Interviewer: The target is an Rrf2 family transcriptional regulator from Chloroflexota, and the binder is a nanobody.

Target: MHVPIKVDYAVRALVDISMNSPTGGFVRAADTAERTSIPKAYLAQVLHSLRKAGFVTSTRGPNGGHALALEASSIKLSQIMALLDTSDSLVQCLGDSQSCCQLPSCAQRYVWQNVEQAVYGVLDAVSIADLSRQTLSIRPDAAATYSARKVATG

Starting nanobody: QVQLQESGGGLVQAGGSLRLSCAASGSSIKDQPMGWYRQAPGKQRELLASILARDILVYADSVKDRFTISRDNAKNTVYLQINSLKPEDTAVYYCNSLYSDDGDETIDYWGQGTQVTVSS

In silico complex, binder last:
């Protein structure tokens, strides 16, 4: 099993926007790129795909940027995978019923179907909101902690 | 090139229902991310519902309890069932692909769409 890099980057971007959007505000792509270590040009491609699919809204101008177009709790990892990883099945037979499968190949096809369903079941249970909360739990040093430290030393 | 033809619109009373169809030709829409949009006069086109690979569905909050997207691969057609219609649902409805290449390809062409008019 391999998570495509575009899916990884899309999830990073969505979590970053979720965590760093002020109330109703926009997050600049350059700030997201810096925080997530996604190359700027590739992040632009990712954000374009997410905007076209209705996960992100965008505004141009000096106060522009990106925001989630849906509630973070409504955006599931399964949706991001299904959008950005459109053609890959674990085995070719799962993607094309015309593929000639010998009896052993046909029997193993059910196993790989079950594996794919299990993977998507796990991904469907996890939202961008869940990942945002888990990130803060792992790193309670969020921007608020960092900002308080800067104020104390300044 | 994929050709998309919307149909099924019309005049309906508030509370009524319609089933919109998006017939594709030229290539298969199986496992392709597809979406239904609408555009009311003077408003921006908005995405209402998406059907992604493995028939994973995404709905805009404004419609998720009333609209249902589905796909029939044998007919190469995407459907939008629109129920409990309100006058504010009056718009031209469009289908299109959500999949795009890099920044060089966008959704450049919109069909004529299908008009839905909801009388109060």
């Amino acid at each position: 099993m391999h998570v495509p890099i575009k899916v990884d980057y899309a999830v990073r971007a969505l979590v970053d926007i979720s965590m760093n959007s002020p109330t109703g505000g926009f997050v600049r792509a350059a700030d997201t790129a810096e925080r997530t270590s996604i190359p700027k040009a590739y992040l632009a491609q990712v954000l374009h795909s997410l905007r076209k699919a209705g996960f992100v809204t965008s505004t141009r101008g000096p106060n522009g940027g990106h925001a989630l177009a849906l509630e973070a709790s409504s955006i599931k990892l399964s949706q991001i995978m299904a959008l950005l990883d459109t053609s890959d099945s674990l085995v070719q037979c799962l993607g094309d019923s015309q593929s000639c499968c010998q009896l052993p190949s046909c029997a193993q096809r059910y196993v790989w179907q079950n594996v794919e369903q299990a993977v998507y079941g796990v991904l469907d249970a996890v939202s961008i909101a869940d990942l945002s909360r888990q990130t803060l739990s792992i790193r309670p040093d969020a921007a608020a902690t960092y900002s308080a430290r800067k104020v104390a030393t300044g | 090139q994929v050709q998309l033809q919307e149909s099924g619109g019309g005049l309906v009373q508030a509370g009524g229902s319609l089933r919109l169809s998006c017939a594709a030709s030229g290539s298969s829409i199986k496992d392709q991310p597809m979406g239904w949009y609408r555009q009311a006069p003077g408003k921006q086109r908005e995405l209402l519902a998406s059907i992604l690979a493995r028939d994973i569905l995404v709905y805009a909050d404004s419609v998720k309890d009333r609209f249902t997207i589905s796909r029939d691969n044998a007919k190469n057609t995407v459907y939008l069932q629109i129920n409990s219609l309100k006058p504010e649902d009056t718009a031209v409805y469009y289908c299109n692909s959500l999949y795009s290449d890099d920044g060089d390809e966008t959704i450049d062409y919109w069909g004529q769409g299908t008009q839905v008019t909801v009388s109060s």

How does it sit?

Designer: Mostly on CDR2, numbering each chain sequentially. Binder L52, I56 and V58 cover a helical patch spanning target S78, Q79, A82 and L83, while binder R54 forms a salt bridge with target E116. All structures and binding effects here are computed, not measured.

Interviewer: What happens with S50T and R54W in CDR2, plus L98F in CDR3?

Designer: They are predicted to be very harmful, leaving no reliable pose. Tryptophan cannot replace the salt bridge to target E116, which may contribute.

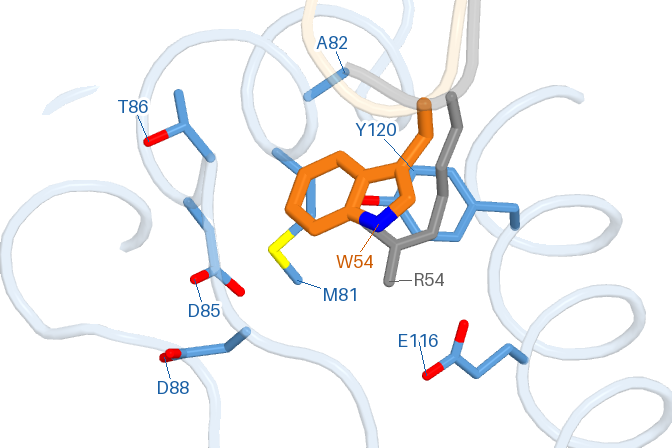
R54W is overlaid on the earlier pose near target E116 and Y120, with the old side chain gray, the new orange and target residues blue. The close-ups each come from a single predicted structure, whose polar contacts are dashed; the text goes by what most predictions agree on, which may be fewer bonds.

Interviewer: And L52I with I56D?

Designer: Predicted affinity decreases sharply, with no trustworthy pose. Both original side chains lie against target Q79 and A82, where burying aspartate's charge would probably be costly.

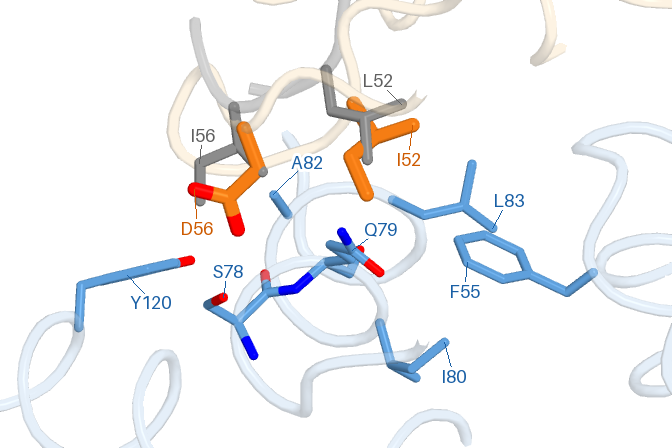
L52I and I56D are overlaid on the earlier pose near target Q79, A82 and L83.

Interviewer: What about P33S in CDR1, with S50I and R54G?

Designer: This candidate underperforms badly in silico and cannot be placed reliably. It removes the proline resting against target L83 and T86 and the arginine paired with target E116; either could matter.

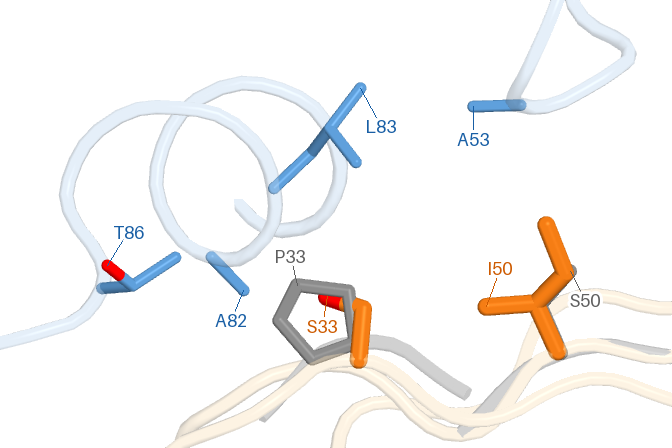
P33S and S50I are overlaid on the earlier pose near target A53, L83 and T86.

Interviewer: How do D31T and L57T fare?

Designer: They are predicted to stabilize the complex, and give us a new working design. Binder T57 makes a backbone hydrogen bond to target Q79, which leucine only grazed. Binder 31 stays peripheral and P33 leaves target L83, so the new bond is the likelier explanation.

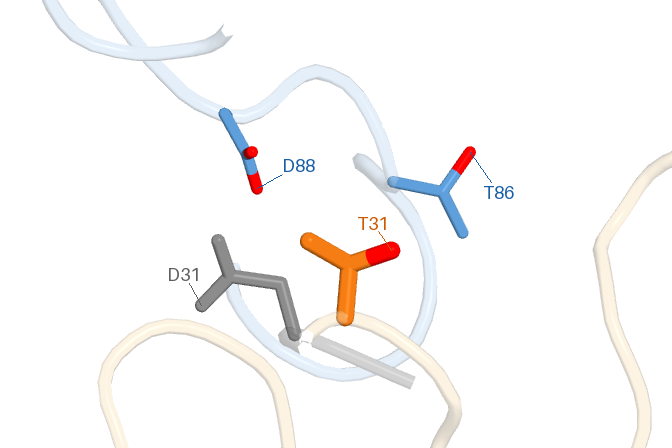
D31T is shown near target T86 and D88.

Interviewer: Next, S50I, A53P and I107P?

Designer: This candidate is predicted to bind more tightly, so all three stay. Binder I50 rests against target A53, a nonpolar match that serine hardly reached. Binder P53 loosens contact with target A82, and 107 has no lasting contact before or after, so contacts don't explain the prolines' part.

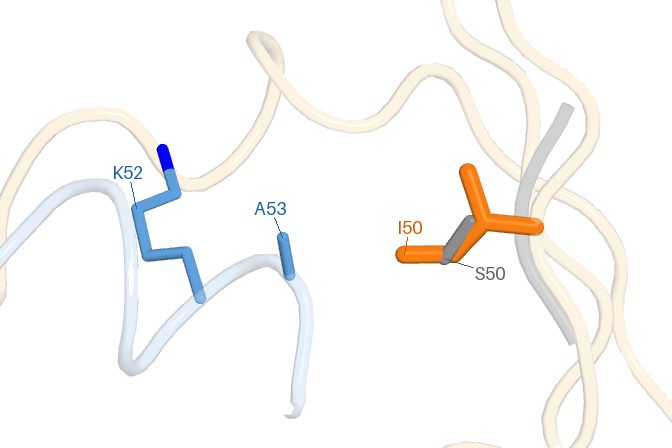
S50I is shown beside target K52 and A53.

Interviewer: What of Q32R, P33R and G103S?

Designer: Predicted affinity increases, and this becomes the working design. Unlike the proline, binder R33 reaches the backbone of target A82, L83 and D85, where arginine's several hydrogen-bond donors suit carbonyl oxygens. Binder 32 and 103 stay clear, but Y99 gains a hydrogen bond to target S49, and binder D104 a salt bridge to target K6.

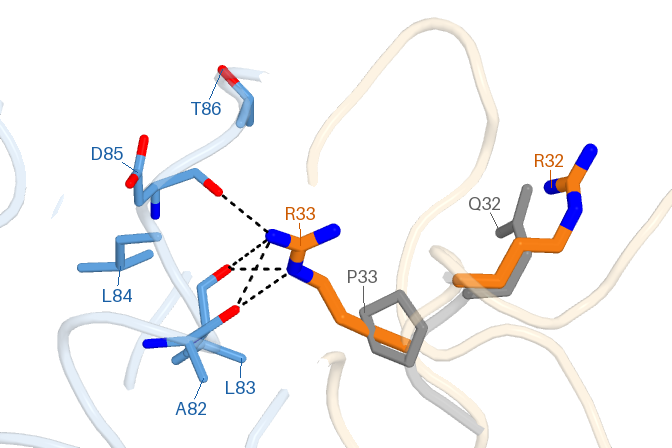
P33R and Q32R are shown with target A82, L83 and D85.

Interviewer: Suppose we take R33Y, I56T and T106E?

Designer: The candidate is predicted to bind far more weakly. Tyrosine keeps only the backbone bond to target L83, and the smaller T56 loses target S78 and Y120. Binder E106 finds no partner.

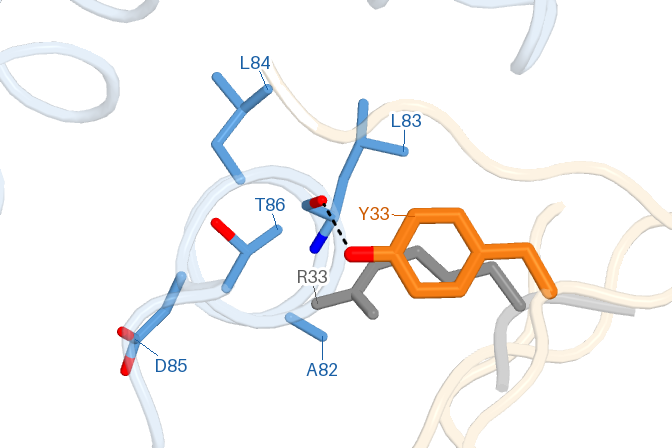
R33Y is shown beside target A82, L83 and D85.

Interviewer: And V58T with E105L?

Designer: That pair is predicted to be harmful. Threonine keeps valine's contacts with target F55 and Q79, but leucine gives up a hydrogen bond to target H48 and a salt bridge to target K52, the more probable cost.

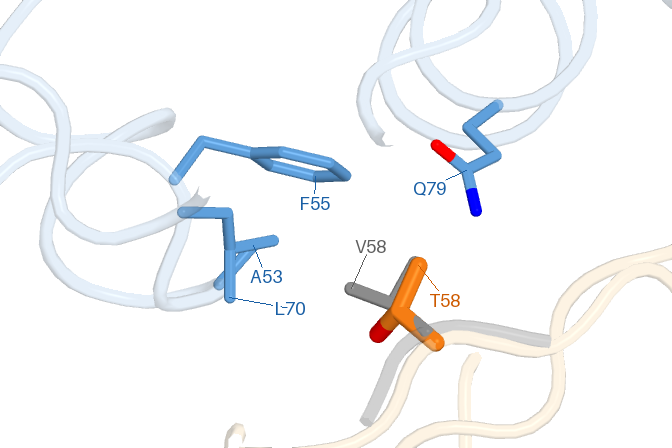
V58T is shown beside target F55 and Q79.

Interviewer: What do L52H, R54K and V58I do?

Designer: They are predicted to destabilize the complex severely. The pose shifts: histidine retains only target A82, lysine pairs with target D85 instead of E116, and binder I58 leaves target F55. Keeping a positive charge at 54 does not preserve the fit.

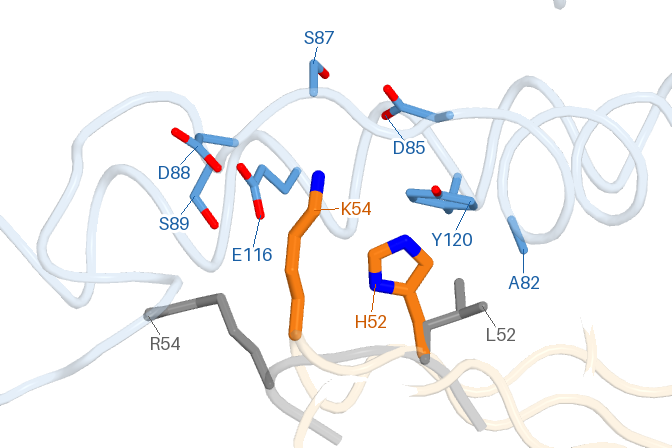
R54K and L52H are shown near target A82, D85 and E116, with the old binder overlaid on the new pose.

Interviewer: How about R33T and D104P?

Designer: Predicted affinity decreases steeply. Threonine seems too short for arginine's backbone bonds, while proline loses aspartate's links to target K6, H48 and S49. Two polar anchors go together.

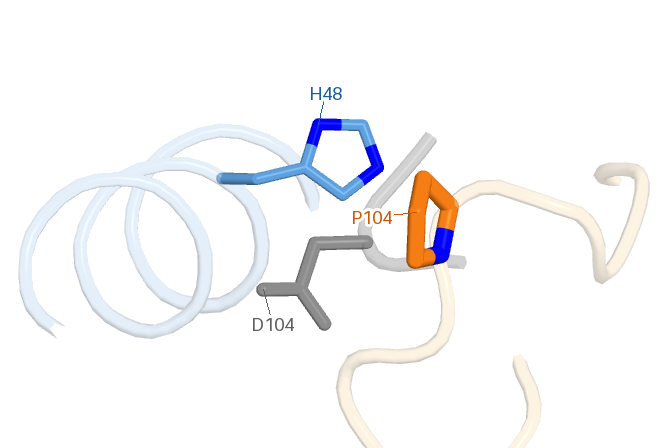
D104P is shown near target H48, with the old binder overlaid on the new pose.

Interviewer: Then I56F, V58S and D104Y?

Designer: These are predicted to be very harmful. In a shifted pose, binder 56 and 58 both lose target Q79. Tyrosine lies against target Q45 and H48 without aspartate's polar bonds, and binder E105 loses its partners too.

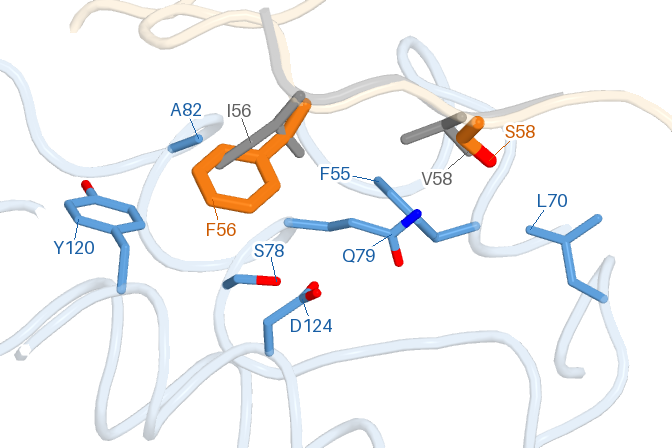
I56F and V58S are shown among target F55, Q79 and Y120.

Interviewer: What comes of K30S, M34S and L52G?

Designer: The candidate underperforms greatly in silico and adopts a different pose. Binder 30 and 34 had little or no contact, so suspicion falls on glycine, which leaves nothing where leucine met target Q79, A82 and L83.

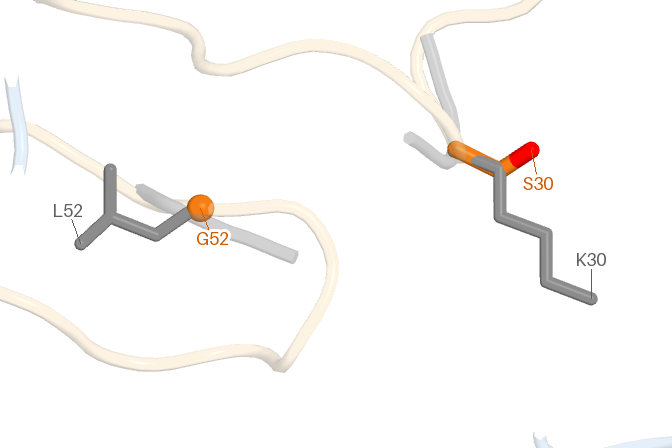
L52G and K30S are shown with the old binder overlaid on the new pose and no target residue close enough to draw.

Interviewer: And R33P with I50S?

Designer: Restoring these starting residues is predicted to weaken binding. Proline loses arginine's backbone bonds, and serine only brushes target A53. Binder D104 and E105 also lose their salt bridges, suggesting that the contact regions support each other.

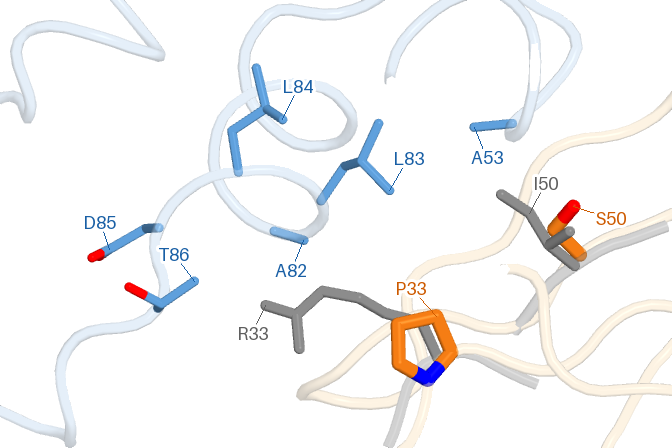
R33P and I50S are shown near target A53, A82, L83 and D85.

Interviewer: Consider R33E, I56E and V58T.

Designer: They are predicted to destabilize the complex greatly, and no dependable pose emerges. Glutamate cannot donate arginine's hydrogen bonds at 33, and at 56 it would put charge against target A82 and Y120.

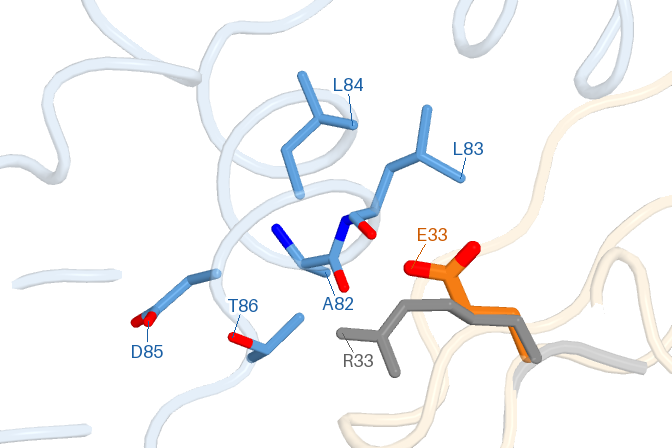
R33E is overlaid on the earlier pose near target A82, L83 and D85.

Interviewer: What about L52G, Y99H and D104N?

Designer: Binding is predicted to be much weaker, in a different pose. Binder G52 and N104 hold no contacts, and histidine loses tyrosine's hold on target S49 and L83. Both CDR2 and CDR3 give up anchors.

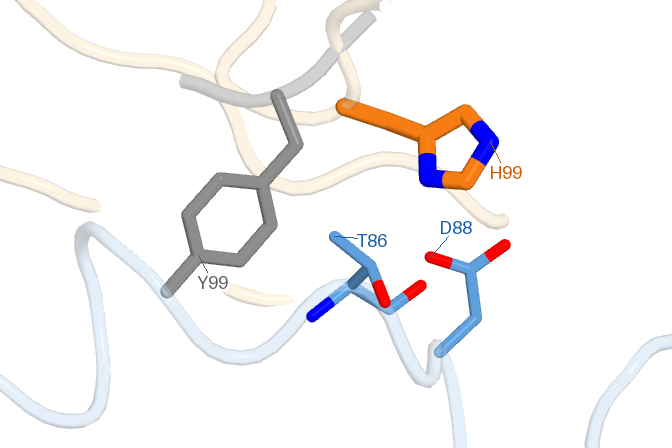
Y99H is shown near target T86 and D88, with the old binder overlaid on the new pose.

Interviewer: And I50Q, Y59L and L98I?

Designer: This candidate underperforms in silico. Glutamine adds a backbone bond to target A53, binder 59 still skims target L70, and binder 98 moves from target A53 to K52. Losses elsewhere may outweigh the gain, since binder R33 and Y99 both give up hydrogen bonds.

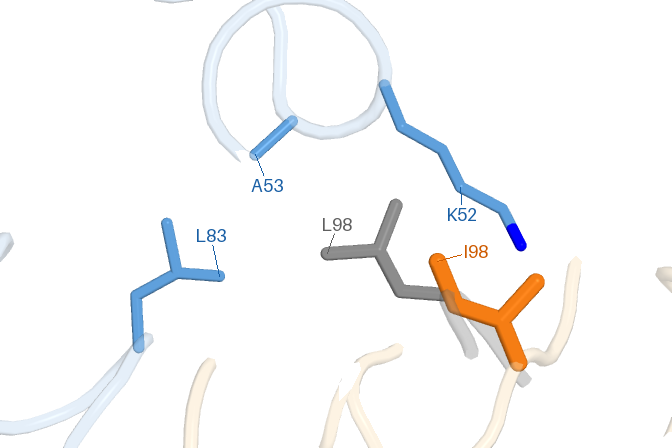
L98I is shown beside target K52, A53 and L83.

Interviewer: How do P53W, I56N and Y99I fare?

Designer: Predicted affinity decreases heavily. Tryptophan gains only glancing contacts, asparagine loses target S78 and Y120, and isoleucine gives up target S49 and L83. Binder D104 also parts from target K6.

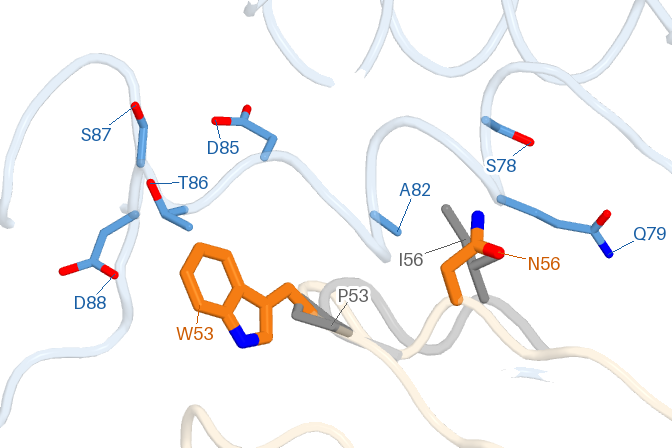
I56N and P53W are shown near target Q79, A82, S87 and D88.

Interviewer: Which design comes out best?

Designer: The working design carrying D31T, Q32R, P33R, S50I, A53P, L57T, G103S and I107P. It is predicted to bind far more tightly than the start, with a confidently modelled interface.

Final nanobody: QVQLQESGGGLVQAGGSLRLSCAASGSSIKTRRMGWYRQAPGKQRELLAIILPRDITVYADSVKDRFTISRDNAKNTVYLQINSLKPEDTAVYYCNSLYSDDSDETPDYWGQGTQVTVSS

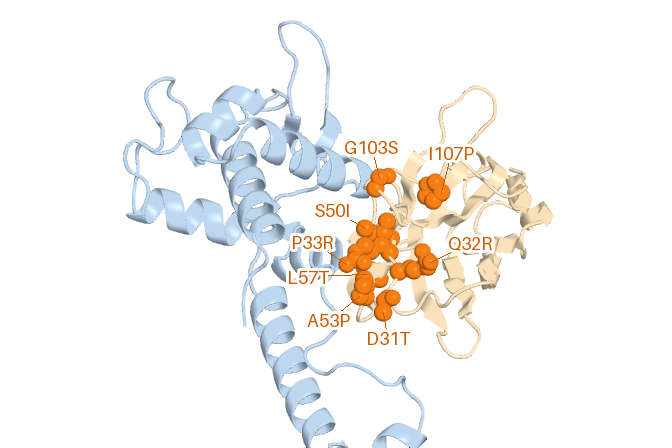
The final complex shows the target in pale blue, the binder in pale orange and the changed side chains as orange spheres.

Interviewer: What does this target want from a binder?

Designer: The predictions favor a nonpolar center with polar anchors around it, though mutations always come in groups, so individual roles are inferred. In the center, binder L52, I56 and V58 cover the patch around target Q79 and A82, while binder L47, I50 and L98 surround target A53.

Around it, they favor arginine at binder 33 for the backbone of target A82, L83 and D85, and at 54 for target E116, plus the backbone bond from binder T57 to target Q79. In CDR3, they favor tyrosine at 99 against target S49, and acids at 104 and 105 facing target K6 and K52. They disfavor glycine at binder 52, polar or charged replacements at 56, and giving up those arginines or acids.